Fitting a minibinder to a hookworm START domain protein

How can a small helical protein hold a surface where oily side chains lie among polar groups and exposed loop backbone? Covering the oily parts releases water, but burying a polar group is costly unless it finds a hydrogen-bond partner. This is the problem posed by our site on a START domain protein from Necator americanus. All structures and binding effects here come from computation, and experiments might tell a different story.

Target sequence: MASLDAVAVGDEAMKDLIALVESGEDGWKELWTDDGIVFHTKKGVEPCLVDIIRCRFMLEDTDLATVKAMVTPWLPYRMQWDEILQKCELVEELDKGYRLMHHVTKKKFPLSPRDSVDVVSTVCEPNRVLVSARSVPTAGPAPTSDIIRTYQHLGAYCFCVSGEHNVEFTMYFQCDLNISAPAFIQKLIDKAKPRLMCDKAKSLRRAIKKIQIDAAHLEKW

Starting binder, 85 residues: SEEDREIVRESAELVRRLSPERRRRFRRIARRLVRRGLSEDGIEELADVFEDVFQRQSFLLLYVARVARRGPEGAVEFLERLIEQ

This is the structural model for those sequences.
Amino acid sequence: MASLDAVAVGDEAMKDLIALVESGEDGWKELWTDDGIVFHTKKGVEPCLVDIIRCRFMLEDTDLATVKAMVTPWLPYRMQWDEILQKCELVEELDKGYRLMHHVTKKKFPLSPRDSVDVVSTVCEPNRVLVSARSVPTAGPAPTSDIIRTYQHLGAYCFCVSGEHNVEFTMYFQCDLNISAPAFIQKLIDKAKPRLMCDKAKSLRRAIKKIQIDAAHLEKW
Amino acid sequence: SEEDREIVRESAELVRRLSPERRRRFRRIARRLVRRGLSEDGIEELADVFEDVFQRQSFLLLYVARVARRGPEGAVEFLERLIEQ
């Protein structure tokens, strides 16, 4: 029963991601750029009013298969470069090749550790890969007292061939961090969220040049 | 300002809710930080006094808000006020 619900959540998340990617630039407000990593925000709409943060940057001298392997959470590479994670574990393999993953973050001043249980799905096209994640509140390990359970409405990647040897990488993040604080503090954190994501983007950009991907994990489509 | 008062009020309430043992630990660590200098690791250690992860989180956010509004000197004063709780 939980696995059928999770597949439906995964289908809806991918549909939402595709719509977001294909909606163009309307509604995106520029925040700032750091070392070629460009941040924008867009207002959330029902059923999730949390703002969407978009982070976009170039990965040079690589291809879609390599990038897909680097970001696939059930492969060993994600934990080698993603400095915000303390744990990234497979909970359950689902129909349609979807996977239910338990993501746990390190504490990172000023944020306490957070976790989520997310269904992950992937769409591969000749020149583009889409990866979506959405939390399934009824699934996976129960919350613990020392980690803040969160709801990720959308955690996603879209990466596309750019020229002959490059990949344009886009991250989307729309997550209720479960912060109990006065509104002015919540607004301060919302404005700082792209800074919290920036280390992840820089780590991936460094890692794509250094980590060797096992040939068995380089898929073709 | 109202926001400055809210930061102090909410943080004092968190400290007052601590057990006597935990409040003594809070004061000890806070005094050390005031004396030797604030650091993120030191503030994390101070936050670990709170048993509840949500209280820990609330304290860290209030501290960050204080630093953002009043700078490092304001953060030292903030800790001094909380020691007196």
């Amino acid at each position: 029963m939980a696995s059928l619900d999770a597949v439906a959540v995964g289908d809806e998340a991918m549909k939402d991601l595709i719509a977001l990617v294909e909606s163009g630039e309307d509604g995106w407000k520029e925040l700032w750029t750091d070392d070629g990593i460009v941040f924008h925000t867009k207002k959330g709409v029902e059923p999730c009013l949390v703002d969407i943060i978009r982070c976009r940057f170039m990965l040079e001298d690589t291809d879609l298969a390599t990038v897909k392997a680097m970001v696939t959470p059930w492969l060993p590479y994600r934990m080698q470069w993603d400095e915000i994670l303390q744990k990234c574990e497979l909970v359950e393999e689902l129909d349609k090749g979807y996977r239910l993953m338990h993501h746990v973050t390190k504490k990172k001043f000023p944020l306490s550790p957070r976790d989520s249980v997310d269904v992950v799905s992937t769409v591969c096209e000749p020149n583009r890969v889409l990866v979506s994640a959405r939390s399934v509140p009824t699934a996976g390990p129960a919350p613990t007292s020392d980690i803040i359970r969160t709801y990720q409405h959308l955690g996603a990647y879209c990466f596309c061939v750019s020229g002959e040897h490059n990949v344009e990488f886009t991250m989307y993040f729309q997550c209720d961090l479960n912060i109990s604080a006065p509104a002015f503090i919540q607004k301060l954190i919302d404005k700082a969220k792209p800074r919290l994501m920036c280390d992840k983007a820089k780590s991936l950009r460094r890692a794509i040049k250094k980590i060797q991907i096992d040939a068995a994990h380089l898929e073709k489509w | 300002s109202e926001e400055d008062r809210e930061i102090v009020r909410e943080s004092a309430e968190l400290v007052r809710r601590l057990s006597p043992e935990r409040r003594r630990r809070f004061r000890r660590i806070a005094r050390r930080l005031v004396r030797r200098g604030l650091s993120e690791d030191g503030i994390e250690e101070l936050a670990d006094v709170f048993e509840d992860v949500f209280q820990r989180q609330s304290f860290l956010l209030l501290y960050v808000a204080r630093v953002a509004r009043r700078g490092p000197e304001g953060a030292v004063e903030f800790l001094e006020r909380l020691i007196e709780q």

The site combines loops around the target's Phe109, Ser145 and Ser180 with a helix carrying its Phe184, Ile185, Leu188 and Ile189. Each step makes one or more swaps in the binder and is compared with the parent sequence, the best design so far.

What does Ser58Asn do in the binder's fourth helix? Prediction: the design ranks higher. Ser58 has no steady target contact, whereas Asn58 just reaches the target's Ser180. The longer polar side chain may suit this loop, though the contact is faint. The swap is carried forward.

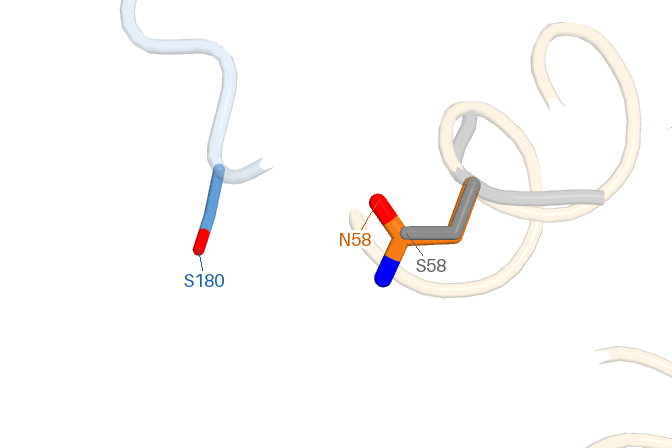
Ser58Asn near the target's Ser180, with the old side chain in gray, the new one in orange and target residues in blue. The close-ups each come from a single predicted structure, whose polar contacts are dashed; the text counts only contacts that most of the models share.

How does the binder fare with Glu10Leu, Val53Ala, Phe54Asn and Ala68Lys together? Prediction: it binds more tightly in the model. In the first helix, Leu10 meets the target's Pro182, where Glu10 had no steady contact. In the fourth, Ala53 keeps valine's contacts with the target's Asp146, Ile147 and Ile148 and forms a backbone-to-backbone hydrogen bond with its Ser145, perhaps because a smaller side chain lets the chains approach.

Asn54 only grazes the target's Ile148, which Phe54 rested against, and Lys68 touches the target's Leu188 as alanine did. The binder's Asn58 now hydrogen-bonds to the target's Ser180, while its Glu44 loses a bond to the target's Phe109 backbone. No single swap can take the credit, and all four join the parent sequence.

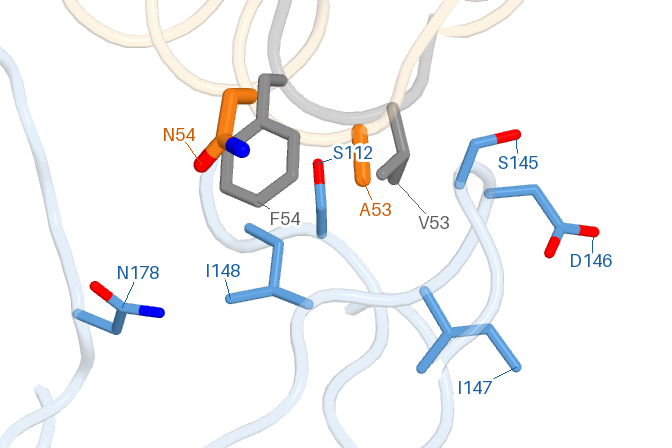
Val53Ala and Phe54Asn with the target's Ser145, Asp146, Ile147 and Ile148.

What follows from Glu44Asn in the third helix? Prediction: modelled binding is essentially unchanged. Glu44 lies against the target's Phe109, and Asn44 against its Lys107 instead. The negative charge seems dispensable, and the parent sequence stays.

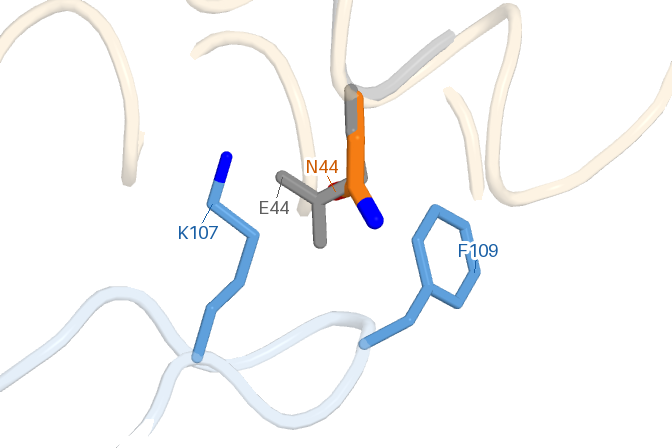
Glu44Asn beside the target's Lys107 and Phe109.

How does Leu61Gln affect the fourth helix's hold on the target? Prediction: the design ranks far worse. Leu61 nestles against the target's Pro110, Ile185 and Ile189. Gln61 keeps the isoleucines and reaches the target's Leu188, but leaves Pro110, and the binder's Asn58 loses its hydrogen bond. An amide among oily groups probably gives up water without compensation. Leucine stays.

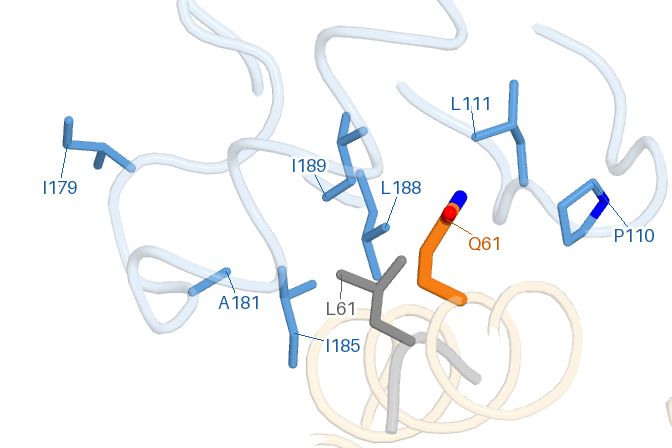
Leu61Gln among the target's Pro110, Ile185, Leu188 and Ile189.

What about Gln57Leu, one helical turn earlier? Prediction: binding is expected to be much weaker. Gln57 hydrogen-bonds to the backbone of the target's Pro110 and Ser112, and to its Arg114. Leu57 touches the target's Pro110, Leu111 and Ile179, but its side chain cannot make such bonds. The binder shifts, and despite new contacts elsewhere, its Ala53 loses the backbone bond to the target's Ser145. Glutamine likely holds the helix in register, and it is retained.

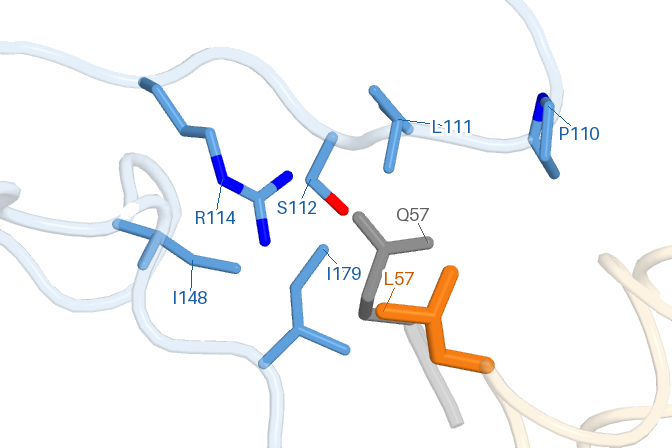
Gln57Leu with the target's Pro110, Leu111, Ser112 and Arg114.

Does Glu40Ala matter in the third helix? Prediction: the swap is harmless in the model, with no gain. Both residues touch the target's Phe109, suggesting that a methyl group is enough beside this ring. The parent sequence is unchanged.

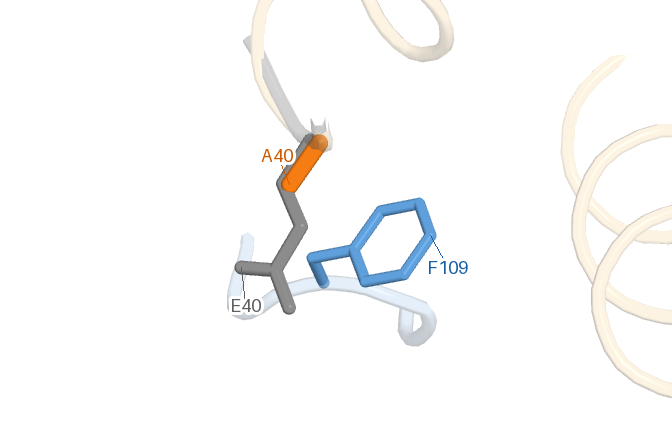
Glu40Ala next to the target's Phe109.

What comes of Leu46Ala in the same helix? Prediction: the design ranks better. Neither residue steadily touches the target, so contacts do not explain the gain. An effect on the binder's own packing is possible. Ala46 enters the parent sequence.

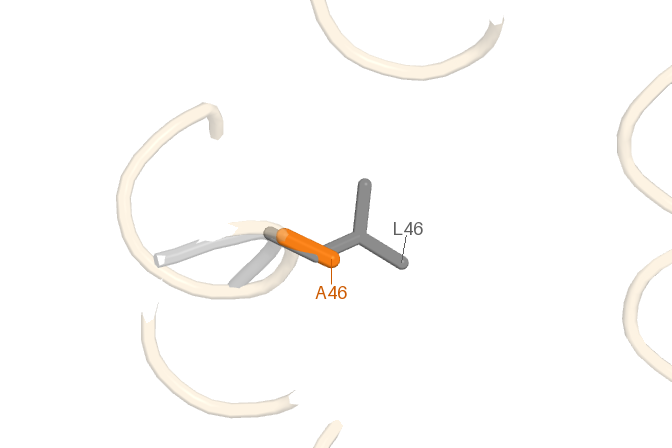
Leu46Ala, with no target residue near enough to draw.

How does Glu6Ile play out in the first helix? Prediction: the ranking is about the same. Either side chain lies against the target's Phe184, and glutamate's carbon stem may already supply what the ring needs. Glu6 remains.

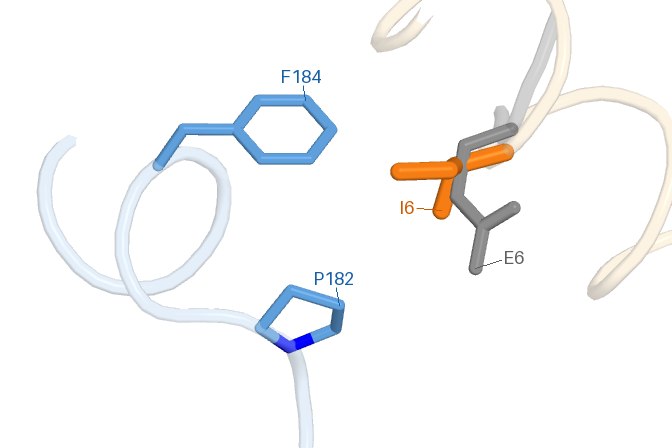
Glu6Ile near the target's Pro182 and Phe184.

What is the effect of Gln55Ala in the fourth helix? Prediction: computed binding is little changed. Position 55 has no steady target contact before or after, although the binder's Ile7 gains one with the target's Ile185. The swap is not kept.

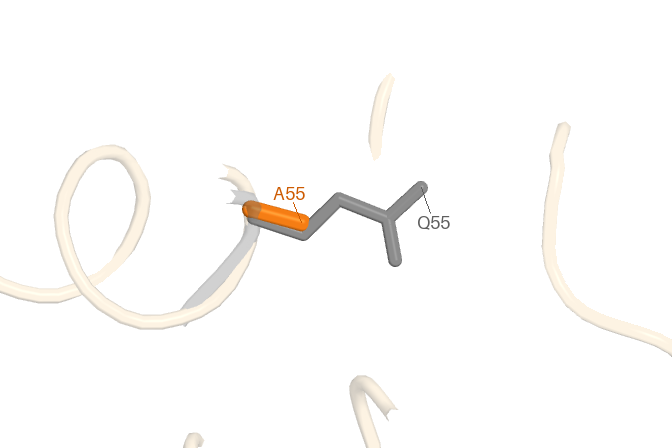
Gln55Ala, with no target residue in drawing range.

What does Leu61Gln do now that the parent sequence carries Ala46? Prediction: modelled binding is greatly reduced. Leu61 here touches the target's Pro110 and Ile179, while Gln61 touches its Ile189 instead. New hydrogen bonds form elsewhere, but the binder's Arg56 and Asn58 lose theirs to the target's Asp146 backbone and Ser180. Both backgrounds suggest that this spot needs a nonpolar side chain, and Leu61 stays.

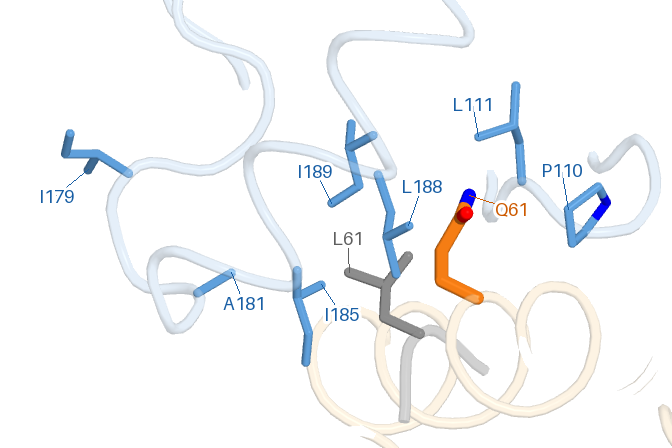
Leu61Gln with the target's Pro110, Ile179 and Ile189.

How does the design respond to Glu84Arg in the fifth helix? Prediction: it ranks about level. Neither residue has a steady target contact, which may be why reversing the charge matters so little. The parent sequence stands.

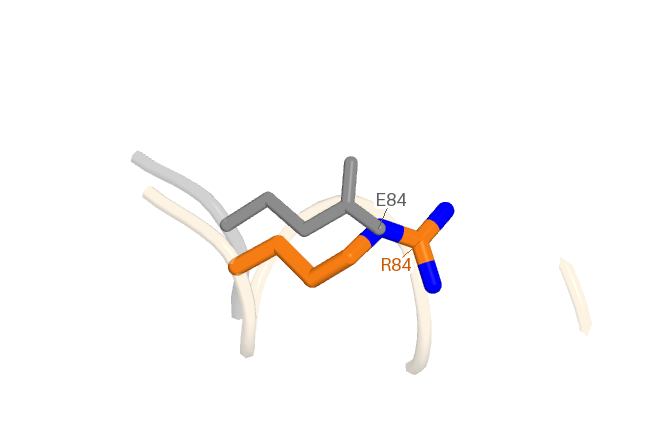
Glu84Arg, with no target residue close enough to show.

What happens with Ala53Leu, Asn54Arg, Arg56Glu and Ala65Phe, all in the fourth helix? Prediction: the design ranks far lower. Arg54 hydrogen-bonds to the target's Asn178 and Ser180, and Phe65 covers its Phe184, Ile185 and Leu188, where the old residues made only faint contacts. But Leu53 lacks alanine's backbone bond to the target's Ser145, and Glu56 loses arginine's bond to the backbone of its Asp146. The binder's Asn58 also loses its bond. These losses may outweigh the gains, though no swap is isolated. None is kept.

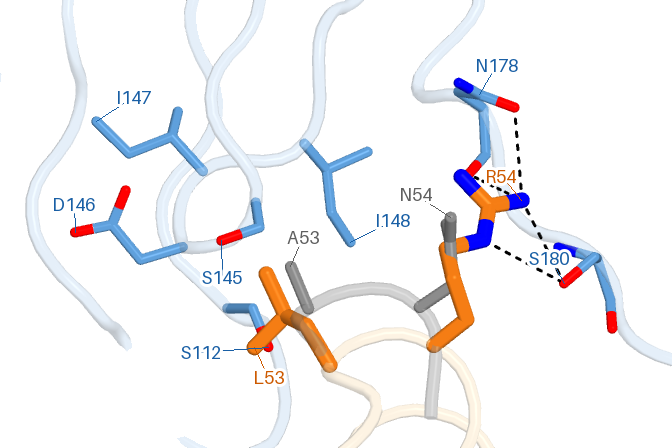
Ala53Leu and Asn54Arg with the target's Ser145, Asp146, Asn178 and Ser180.

What does Glu51Pro do in the loop before the fourth helix? Prediction: expected binding stays about the same. Glu51 has no steady target contact, and Pro51 brushes the target's Asp146. A salt bridge also appears between the binder's Asp48 and the target's Lys107, without evident benefit. Glu51 remains.

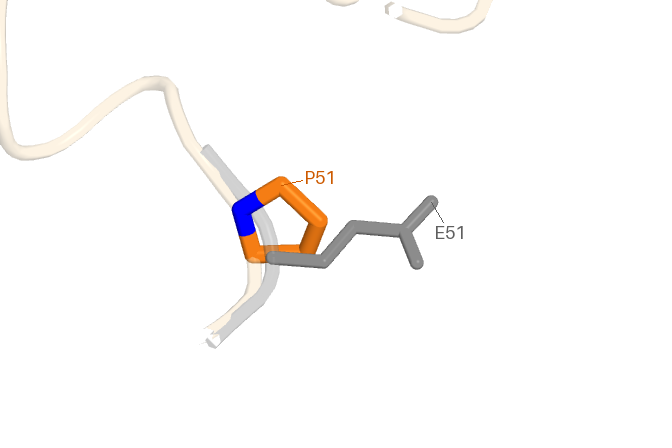
Glu51Pro, with no target residue near enough to appear.

How do Glu3Val, Asp48Glu, Ala53Leu and Ala65Arg fare together? Prediction: the combination is very harmful to computed binding. Val3 keeps glutamate's contact with the target's Phe184, while Glu48 loses aspartate's slight touch on its Lys107. Arg65 rests against the target's Leu188 but brings a positive charge near its Lys191. Leu53 again lacks the backbone bond to the target's Ser145, and the binder's Arg56 and Asn58 lose their bonds too. Crowding at position 53 could explain both sets containing Leu53, but that swap is never tested alone. The parent sequence stays.

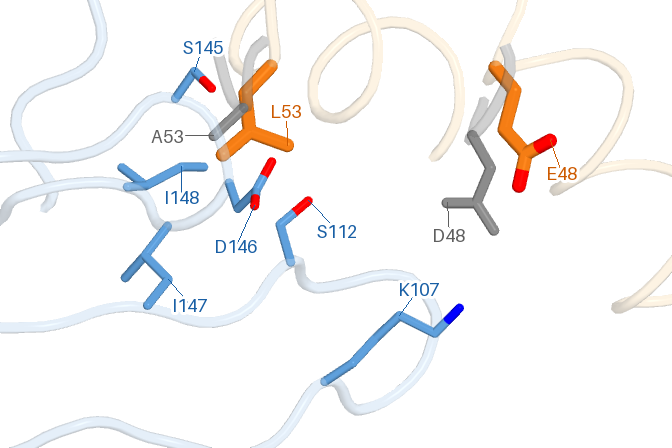
Ala53Leu and Asp48Glu with the target's Lys107, Ser145, Asp146 and Ile148.

What difference does Leu10Ile make in the first helix? Prediction: the ranking hardly moves. Both isomers touch the target's Pro182, so branching seems unimportant here. Leu10 is retained.

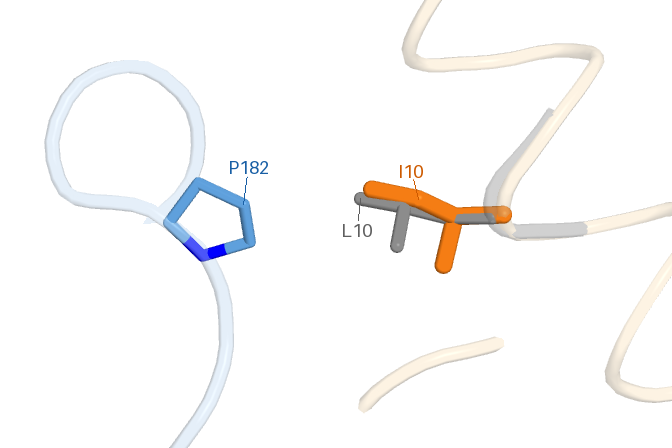
Leu10Ile against the target's Pro182.

What results from Pro72Arg in the fifth helix? Prediction: modelled binding is much as before. Neither residue makes steady contact with the target, and the swap is left out.

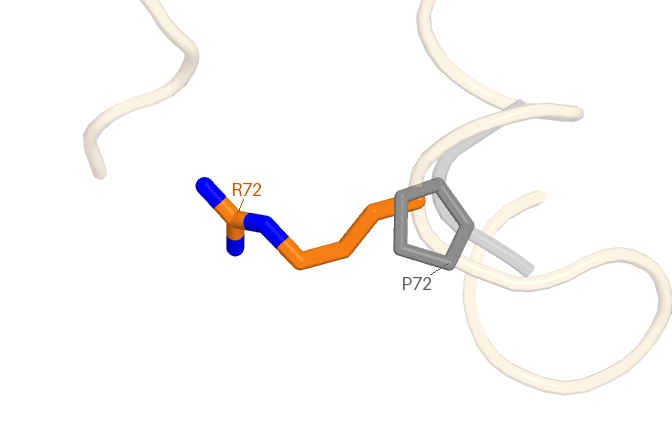
Pro72Arg, with no target residue close enough to draw.

The best design carries Glu10Leu, Leu46Ala, Val53Ala, Phe54Asn, Ser58Asn and Ala68Lys. It ranks far better than the start, and its interface is predicted with confidence.

Final sequence: SEEDREIVRLSAELVRRLSPERRRRFRRIARRLVRRGLSEDGIEEAADVFEDANQRQNFLLLYVARVKRRGPEGAVEFLERLIEQ

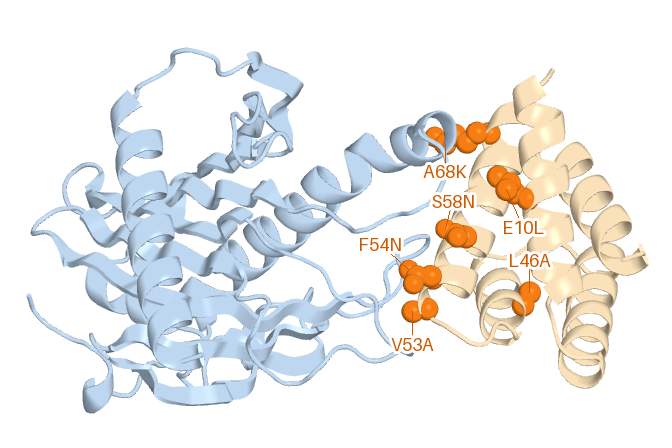
The final complex, with the target in pale blue, the binder in pale orange and side chains that differ from the start as orange spheres.

So what does this target want? The predictions favor a binder whose fourth helix matches polar and oily patches side by side: Gln57 bonded to the target's Pro110 and Ser112 backbone and Arg114, and nonpolar Leu61 against its Pro110 and Ile179. They also favor Asn58 beside the target's Ser180 and, on less direct evidence, a small residue at 53 and arginine at 56 to meet the backbone of its Ser145 and Asp146.

Around this core, the binder's Leu60, Tyr63 and Val64 cover the target's Phe109, though they go untested. Binder positions 6, 10, 40 and 44 tolerate the alternatives tried, and alanine is favored at 46 for reasons the contacts leave open. The predictions argue against trading Gln57's amide for a hydrocarbon, placing a polar group at 61 and, more tentatively, adding bulk at 53.